# A nanobody against an archaeal NifU family protein

A surface that mixes exposed acids with hydrophobic side chains poses an awkward problem: a binder has to cover the greasy parts while giving each charge it buries a polar partner. This site, on an archaeal NifU family SUF system FeS assembly protein, was of that kind. Every structure and binding outcome here came from computational prediction, and none was measured in an experiment.

Target: MSWTYNDEVMDRYQNPVKNGRMDNCDIKIDEASTTCGDKVVLYIKTNGNKIEDMRWEGDGCILSVVSTDLFCENSIGKEIRSIKETDDLAFVENFPVKISPGRINCVLLPLRAFRRGAKEK

Starting nanobody: QVQLVESGGGLVQAGGSLRLSCAASGITISDASTGWYRQAPGKERELVAGIILFQAAIYYADSVKGRFTISRDNAKNTVYLQMNSLKPEDTAVYYCAAYRYRVSDGPYWGQGTQVTVSS

Modelled complex:
């Protein structure tokens, strides 16, 4: 039995806008998911304590790809501290599409990776 | 004016059980996402279990799956965490949290209840 994702999820999965490495990043976070072997690398360019750009590479389920790409896009212009303080419950509730059963950890992957790996200066 | 009050913590031997309660006022839990977080000394606060309202889903951290059960009683405006097969690693302060999704309000936090699991 398969879970059917809507067109918005599939479009983002097939056409991510922040996927790709960043050679001149200020912060590189190489974190692995504990579920399904999902893995993400975040590349972060900062301007002071704010995110100037964020990109990612990785391998994972549809929801980890979609969540990571949205996370990168939505983080631009925000302070590192603000992103690290984002609550897991709120992050999951604000995810723009239905999360298939058992995939909430996939959605939380980029936030948790950022929280563990990004250091404030 | 939102208030969350945790109770039911205490000292218990490994393998034992505890039931935590979170009584809410100023917020209707049937209209909110609710969850239990824990924080051990020197560690980050982690989401242990959550009732995620919009997603119609229940979350458990991998470390507690099969041992912990989150539930709620809407008539009593109370959220519960049933904790079975407790391990010393479960020792932490447990916090109840609530988030009103529709108005992006919260999270609100309780003051926490201590759970200590001895060998």
């Amino acid at each position: 039995m398969s879970w059917t994702y809507n067109d918005e999820v599939m479009d983002r999965y097939q056409n991510p806008v922040k996927n790709g490495r960043m050679d001149n990043c200020d912060i590189k976070i190489d974190e692995a998911s504990t579920t399904c072997g999902d893995k993400v690398v975040l590349y972060i360019k900062t301007n002071g304590n704010k995110i100037e750009d964020m990109r990612w590479e990785g391998d994972g389920c549809i929801l980890s790809v979609v969540s990571t790409d949205l996370f990168c896009e939505n983080s631009i212009g925000k302070e590192i501290r603000s992103i690290k303080e984002t609550d897991d419950l709120a992050f999951v509730e604000n995810f723009p599409v239905k999360i298939s059963p058992g995939r909430i950890n996939c959605v939380l992957l980029p936030l948790r990776a950022f929280r563990r790996g990004a250091k404030e200066k | 004016q939102v208030q969350l009050v945790e109770s039911g913590g205490g000292l218990v031997q490994a393998g034992g059980s505890l039931r935590l309660s979170c009584a809410a006022s100023g917020i209707t839990i049937s209209d909110a996402s609710t969850g239990w977080y824990r924080q051990a000394p020197g560690k980050e606060r982690e989401l242990v279990a959550g009732i995620i309202l919009f997603q119609a889903a229940i979350y458990y951290a991998d470390s507690v799956k099969g041992r912990f059960t989150i539930s709620r009683d809407n008539a009593k405006n109370t959220v519960y965490l049933q904790m079975n097969s407790l391990k010393p690693e479960d020792t932490a302060v447990y916090y109840c949290a609530a988030y009103r999704y529709r108005v992006s309000d919260g999270p609100y936090w309780g003051q926490g209840t201590q759970v200590t699991v001895s060998s």

Numbering runs sequentially along each chain rather than by an antibody scheme. In the starting model, all three CDRs met target E93, on a helix that also carried L89, A90, V92 and N94. Binder Y37 and P107 lay against target D87, while binder Y59 reached target I104, N105 and R112. Each variant was made from the working design, the best so far, and compared with it.

## The loops around target E93

The takeaway for F54->Y + Y101->K was that predicted binding improved. In CDR2, Y54 kept its backbone hydrogen bond to target E93 and now leaned against that residue, though the bond to target K98 went. In CDR3, K101 gave up the tyrosine's contact with E93 and found no steady partner. A lysine near an acidic patch may have helped, but neither mutation was tested alone. Both were carried forward.

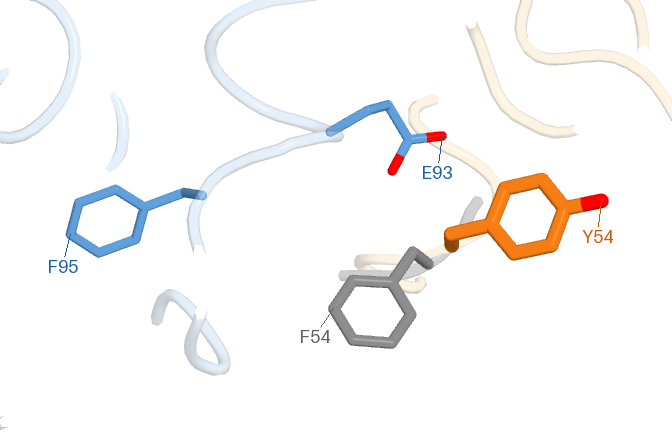
F54->Y beside target E93 and F95, with the old side chain gray, the new one orange and the target's residues blue. Here and below, any dashes link polar atoms that lie close in one sampled model; a bond that most other predictions lack is treated as absent in the text.

With S33->H + T34->F + I52->K + Y59->D in the binder, predicted affinity fell steeply. The variant could not be placed reliably, so its contacts were unknown. Plausibly, lysine suited target V92 less well than isoleucine had, and aspartate was too short to replace the tyrosine's reach to target N105 and R112. The larger CDR1 residues may also have crowded the helix.

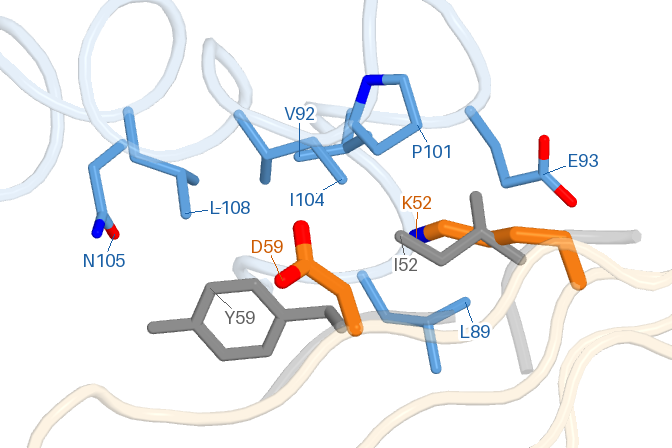
Y59->D and I52->K, laid onto the earlier design's pose, near target V92, E93, I104 and N105.

Relative to the working design, R102->K was predicted to bind about the same. The CDR3 arginine had hydrogen-bonded to the backbone of target E93, whereas the lysine made no lasting contact. That bond appeared dispensable, but the arginine stayed.

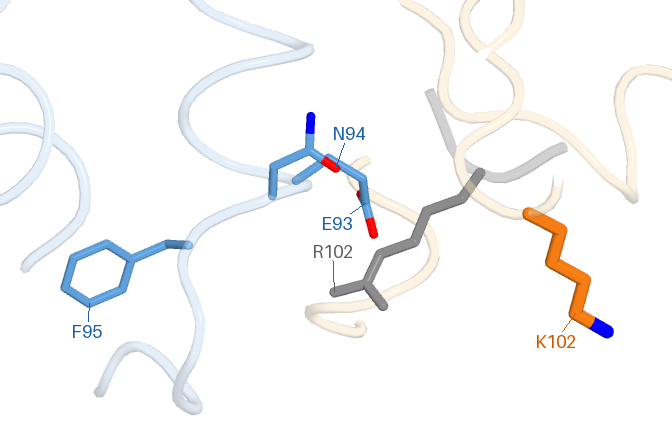
R102->K near target E93, N94 and F95.

What happened with G35->S was that predicted binding went down. Both residues only grazed target L89, which explained little. Elsewhere, binder Y37 and Y99 each lost a contact with target D87, so adding a side chain at this CDR1 position may have nudged its neighbours. Glycine was retained.

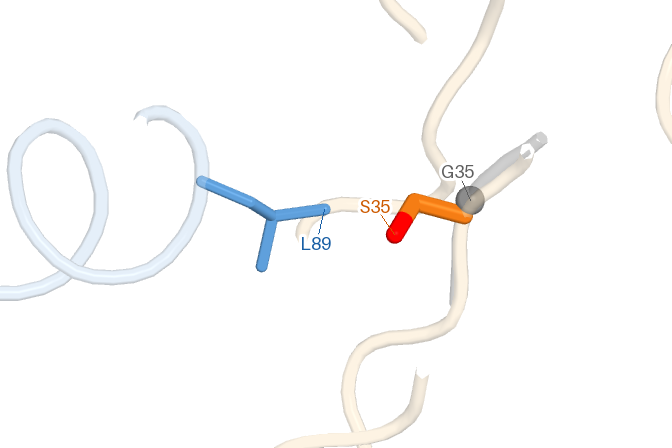
G35->S beside target L89.

## CDR2 and the hydrophobic patch

The I52->F change helped predicted binding. Isoleucine had touched target V92 and E93, and the ring extended that coverage to target L89 and I104. Binder Y37 also regained a hydrogen bond to the backbone of L89, although some other polar contacts lapsed. A nonpolar side chain that reached further across the patch seemed to suit it, and F52 entered the working design.

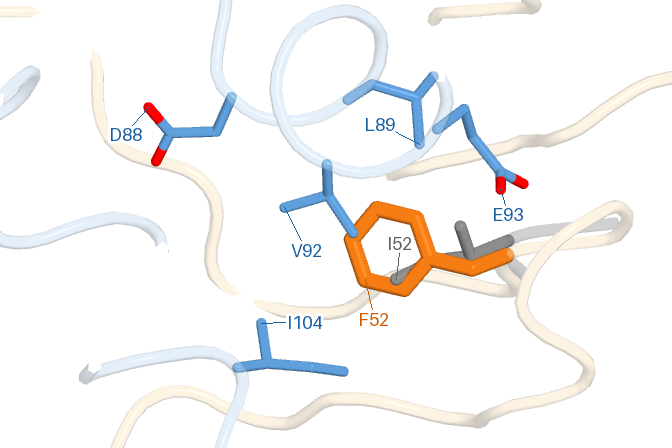
I52->F among target L89, V92, E93 and I104.

The predicted outcome for F52->L + L53->I + S104->G + P107->T was a gain. L52 held target L89 and E93 but let go of V92 and I104, so full coverage of the patch was apparently unnecessary. I53 preserved the backbone bond to E93, and binder position 104 had no steady contact before or after. In CDR3, T107 still rested against target D87 and added a hydrogen bond that proline could not donate. That was an attractive explanation, though no variant isolated it. All four mutations were carried forward.

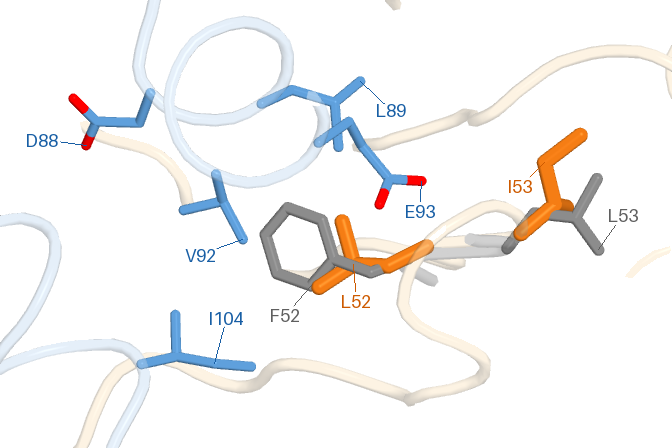
F52->L and L53->I near target L89, V92, E93 and I104.

## The polar contacts flanking the helix

For Y54->F + Y59->M + Y99->L + T107->I, the takeaway was that predicted binding deteriorated badly. F54 behaved much as the tyrosine had. The others kept nonpolar contacts but shed hydrogen bonds: M59 to target N105 and R112, L99 to target N94, and I107 to target D87. Stripping these hydroxyls together probably left polar target groups poorly satisfied.

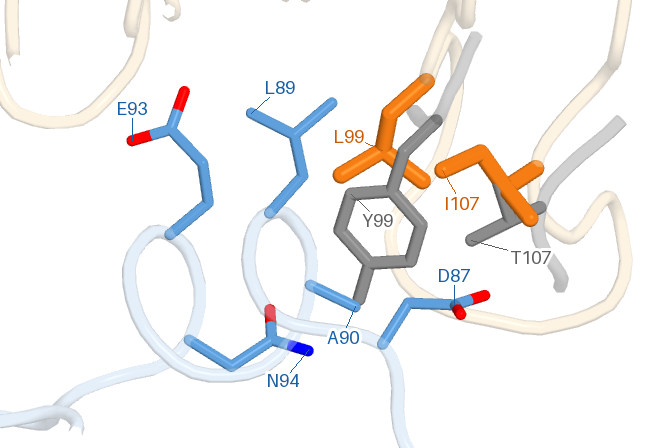
Y99->L and T107->I near target D87, L89, A90, E93 and N94.

Putting S33->A + T34->V + Y59->F + Y99->P into the binder lowered predicted affinity sharply. F59 still touched target I104 but, lacking the hydroxyl, lost N105 and R112. A33 dropped the hydrogen bond to target E93, and V34 stayed peripheral. P99 touched target L89 and A90 while losing E93 and N94, and proline may also have strained the base of CDR3. These effects could not be separated.

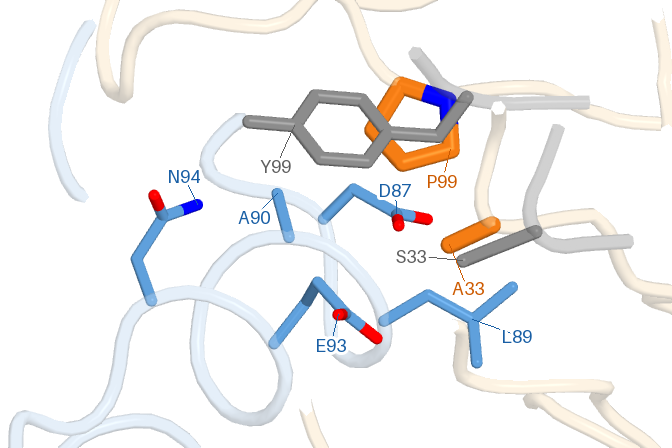
Y99->P and S33->A near target L89, A90, E93 and N94.

Against the working design, L52->I + I53->V + K101->Y + T107->P was predicted to bind far worse. I52 traded target L89 for V92, while V53 kept the backbone bond to E93. Binder K101 had by then settled against target N94 and bonded to the E93 backbone, and tyrosine did neither. P107 forfeited the hydrogen bond to target D87. Three of these mutations restored starting residues, so a loss was consistent with the earlier gains.

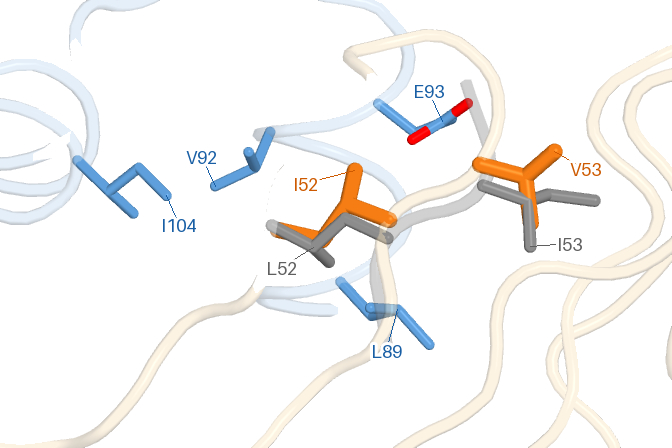
L52->I and I53->V near target L89, V92, E93 and I104.

With Y54->S + Y59->S + Y99->F + T107->A, predicted binding went down a long way. No trustworthy arrangement of the complex emerged. The serines kept a hydroxyl but lacked the rings that had lain against target E93 and I104. F99 and A107 could not supply the side-chain hydrogen bonds to target N94 and D87, though which loss mattered was unclear.

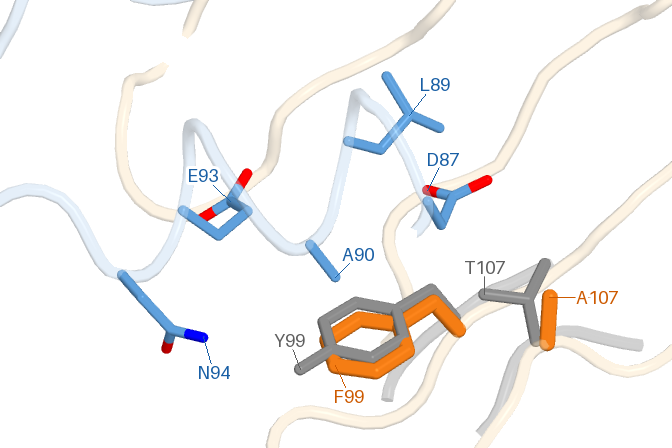
Y99->F and T107->A near target D87, A90, E93 and N94.

The Y54->G + Y59->L change hurt predicted binding severely. G54 retained the backbone bond to target E93 but had no side chain to cover it. L59 reached target I104 and lost N105 and R112. Like methionine and phenylalanine before it, leucine did only the nonpolar part of the tyrosine's job, although a more flexible CDR2 might have shared the blame.

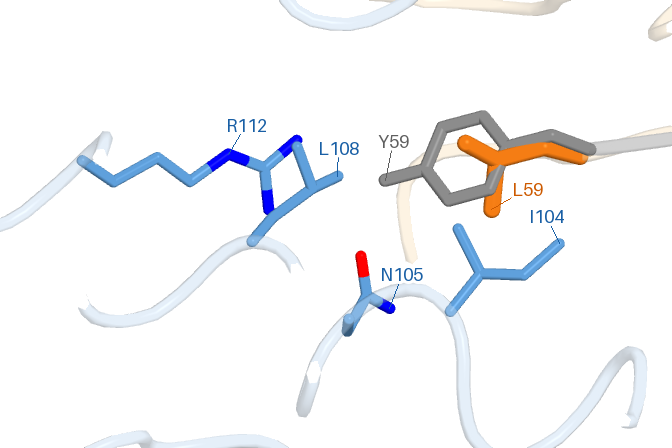
Y59->L near target I104, N105, L108 and R112.

For L52->N + I53->H + Y54->H + K101->H, the predicted outcome was a large loss. The modelling gave no dependable binding position. Asparagine put a polar amide where leucine had met target L89, and the histidines reshaped both loops around target E93 while largely removing the lysine's charge. Any of these could have contributed.

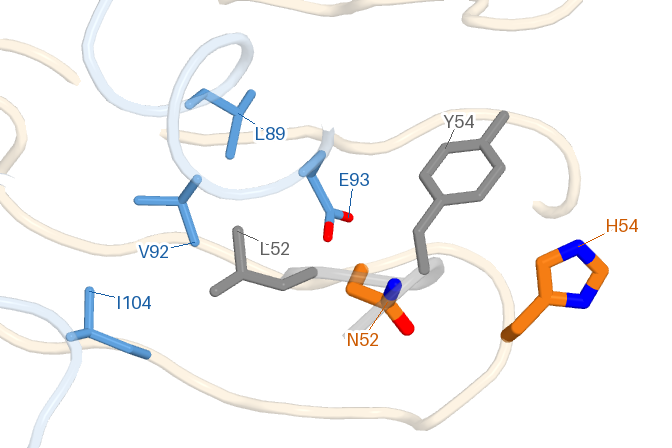
L52->N and Y54->H, laid onto the earlier design's pose, near target L89, V92, E93 and I104.

## CDR1 and its neighbours along the helix

The takeaway for S33->I was that predicted binding deteriorated. Isoleucine touched target L89 and E93, as serine had, but could not hydrogen-bond to the glutamate. Binder Y99 also lost its contact with E93, and T107 its bond to target D87. Those wider shifts suggested that the branched side chain was too bulky for this spot.

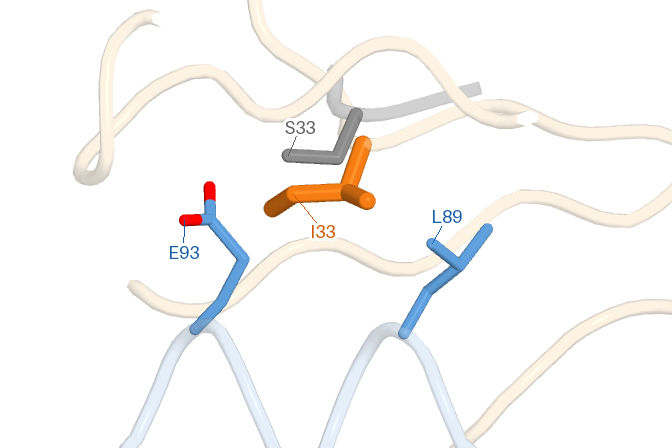
S33->I beside target L89 and E93.

When S33->G + I53->M went into the binder, predicted affinity fell sharply. G33 lost steady contact with the target, and M53 merely brushed target E93 where isoleucine had made a backbone hydrogen bond. Binder Q55 lost its own backbone bond to E93, and Y54 no longer covered it. Together the mutations seemed to loosen the whole cradle around the glutamate.

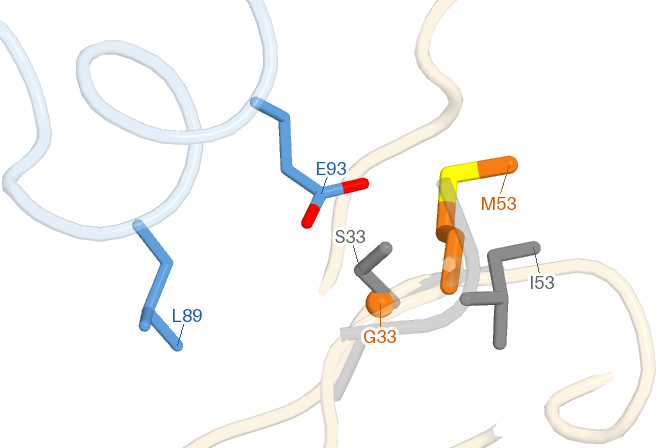
S33->G and I53->M near target L89 and E93.

Compared with the working design, Q55->I was predicted to bind worse. The CDR2 backbone still bonded to target E93, and isoleucine touched target I99 and I104. It lost target K98, however, along with the glutamine's hydrogen bonds to the backbone of target V97 and I99. That loop evidently offered main-chain polar groups that an amide could satisfy and a hydrocarbon could not.

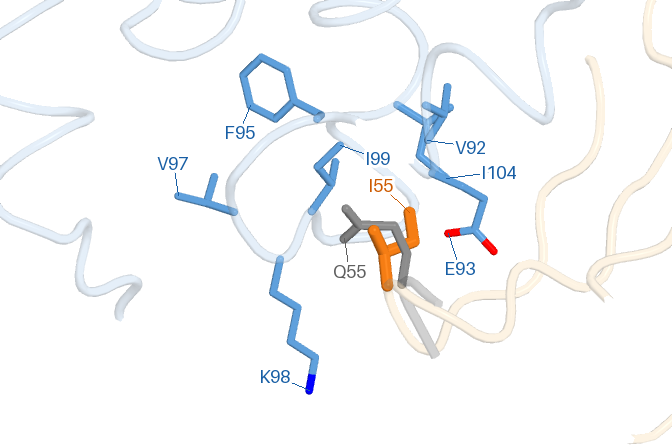
Q55->I near target E93, V97, K98, I99 and I104.

What happened with S33->P + L52->A + Y99->W + T107->S was that predicted binding dropped steeply. The complex was too uncertain to read contacts from. Proline may have distorted CDR1, alanine offered little to target L89, and tryptophan may have crowded target A90 and E93. S107 at least kept a hydroxyl that might serve target D87.

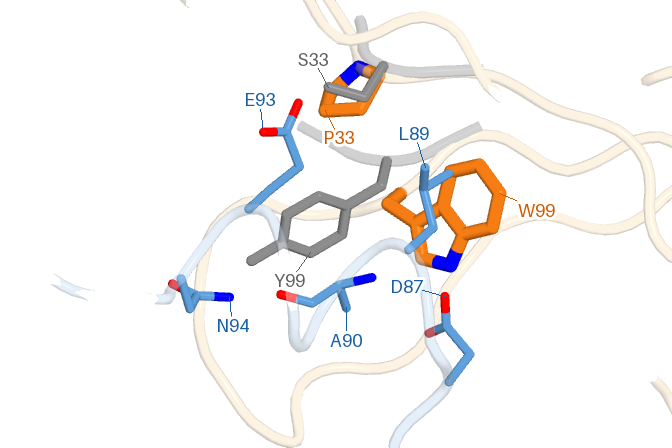
Y99->W and S33->P, laid onto the earlier design's pose, near target L89, A90, E93 and N94.

The S33->A + T34->G + Y99->F + K101->R change was roughly neutral for predicted binding. A33 stayed against target L89 and E93 without a hydrogen bond, and G34 remained marginal. F99 touched target A90, E93 and N94, also without a hydrogen bond, while R101 preserved the positive charge and the bond to the E93 backbone. Unless the mutations offset one another, size and shape mattered more than the hydroxyls at binder positions 33 and 99. The working design was kept.

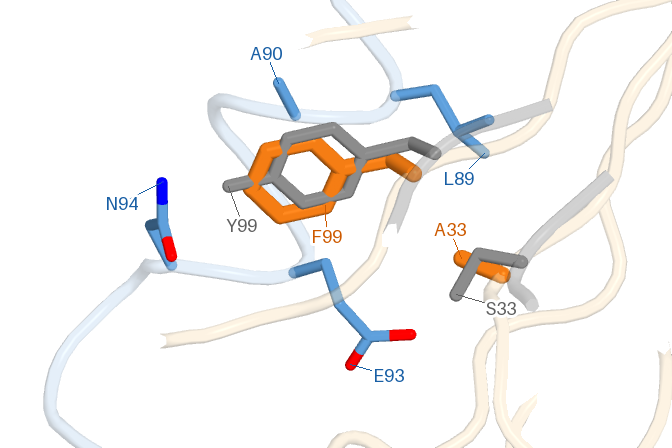
Y99->F and S33->A near target L89, A90, E93 and N94.

## What this target wants

The best design differed from the start by I52->L + L53->I + F54->Y + Y101->K + S104->G + P107->T. It was predicted to bind far better, with a confidently modelled interface.

Final nanobody: QVQLVESGGGLVQAGGSLRLSCAASGITISDASTGWYRQAPGKERELVAGILIYQAAIYYADSVKGRFTISRDNAKNTVYLQMNSLKPEDTAVYYCAAYRKRVGDGTYWGQGTQVTVSS

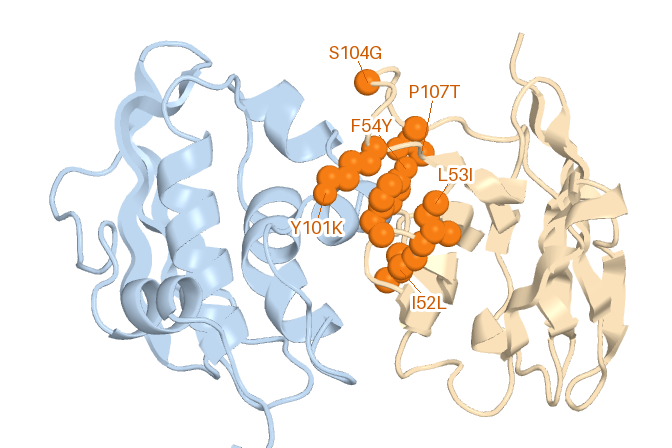
The whole final complex, with the target pale blue, the binder pale orange and side chains that differ from the start as orange spheres.

The predictions favored a cradle around target E93, built from the backbone of binder residues 53 to 55, a small side chain at 33 and aromatic rings at 54 and 99. Lysine or arginine at binder 101 fitted alongside, bonding to the E93 backbone. At binder 52, leucine or phenylalanine reached target L89, which isoleucine did not.

Around that centre, the models favored polar groups with the right reach: binder Q55 for the backbone of target V97 and I99, binder Y37 and T107 for target D87, and binder Y59 for target N105 and R112. Every variant that replaced Y59 was predicted to bind far worse, though each carried other mutations too.

The clearest things to avoid, from the single mutations, were branched bulk at binder 33, serine in place of glycine at 35 and a hydrocarbon in place of the amide at 55. The combined variants argued more tentatively against polar residues at 52, small ones at 54 and the removal of several interface hydroxyls at once.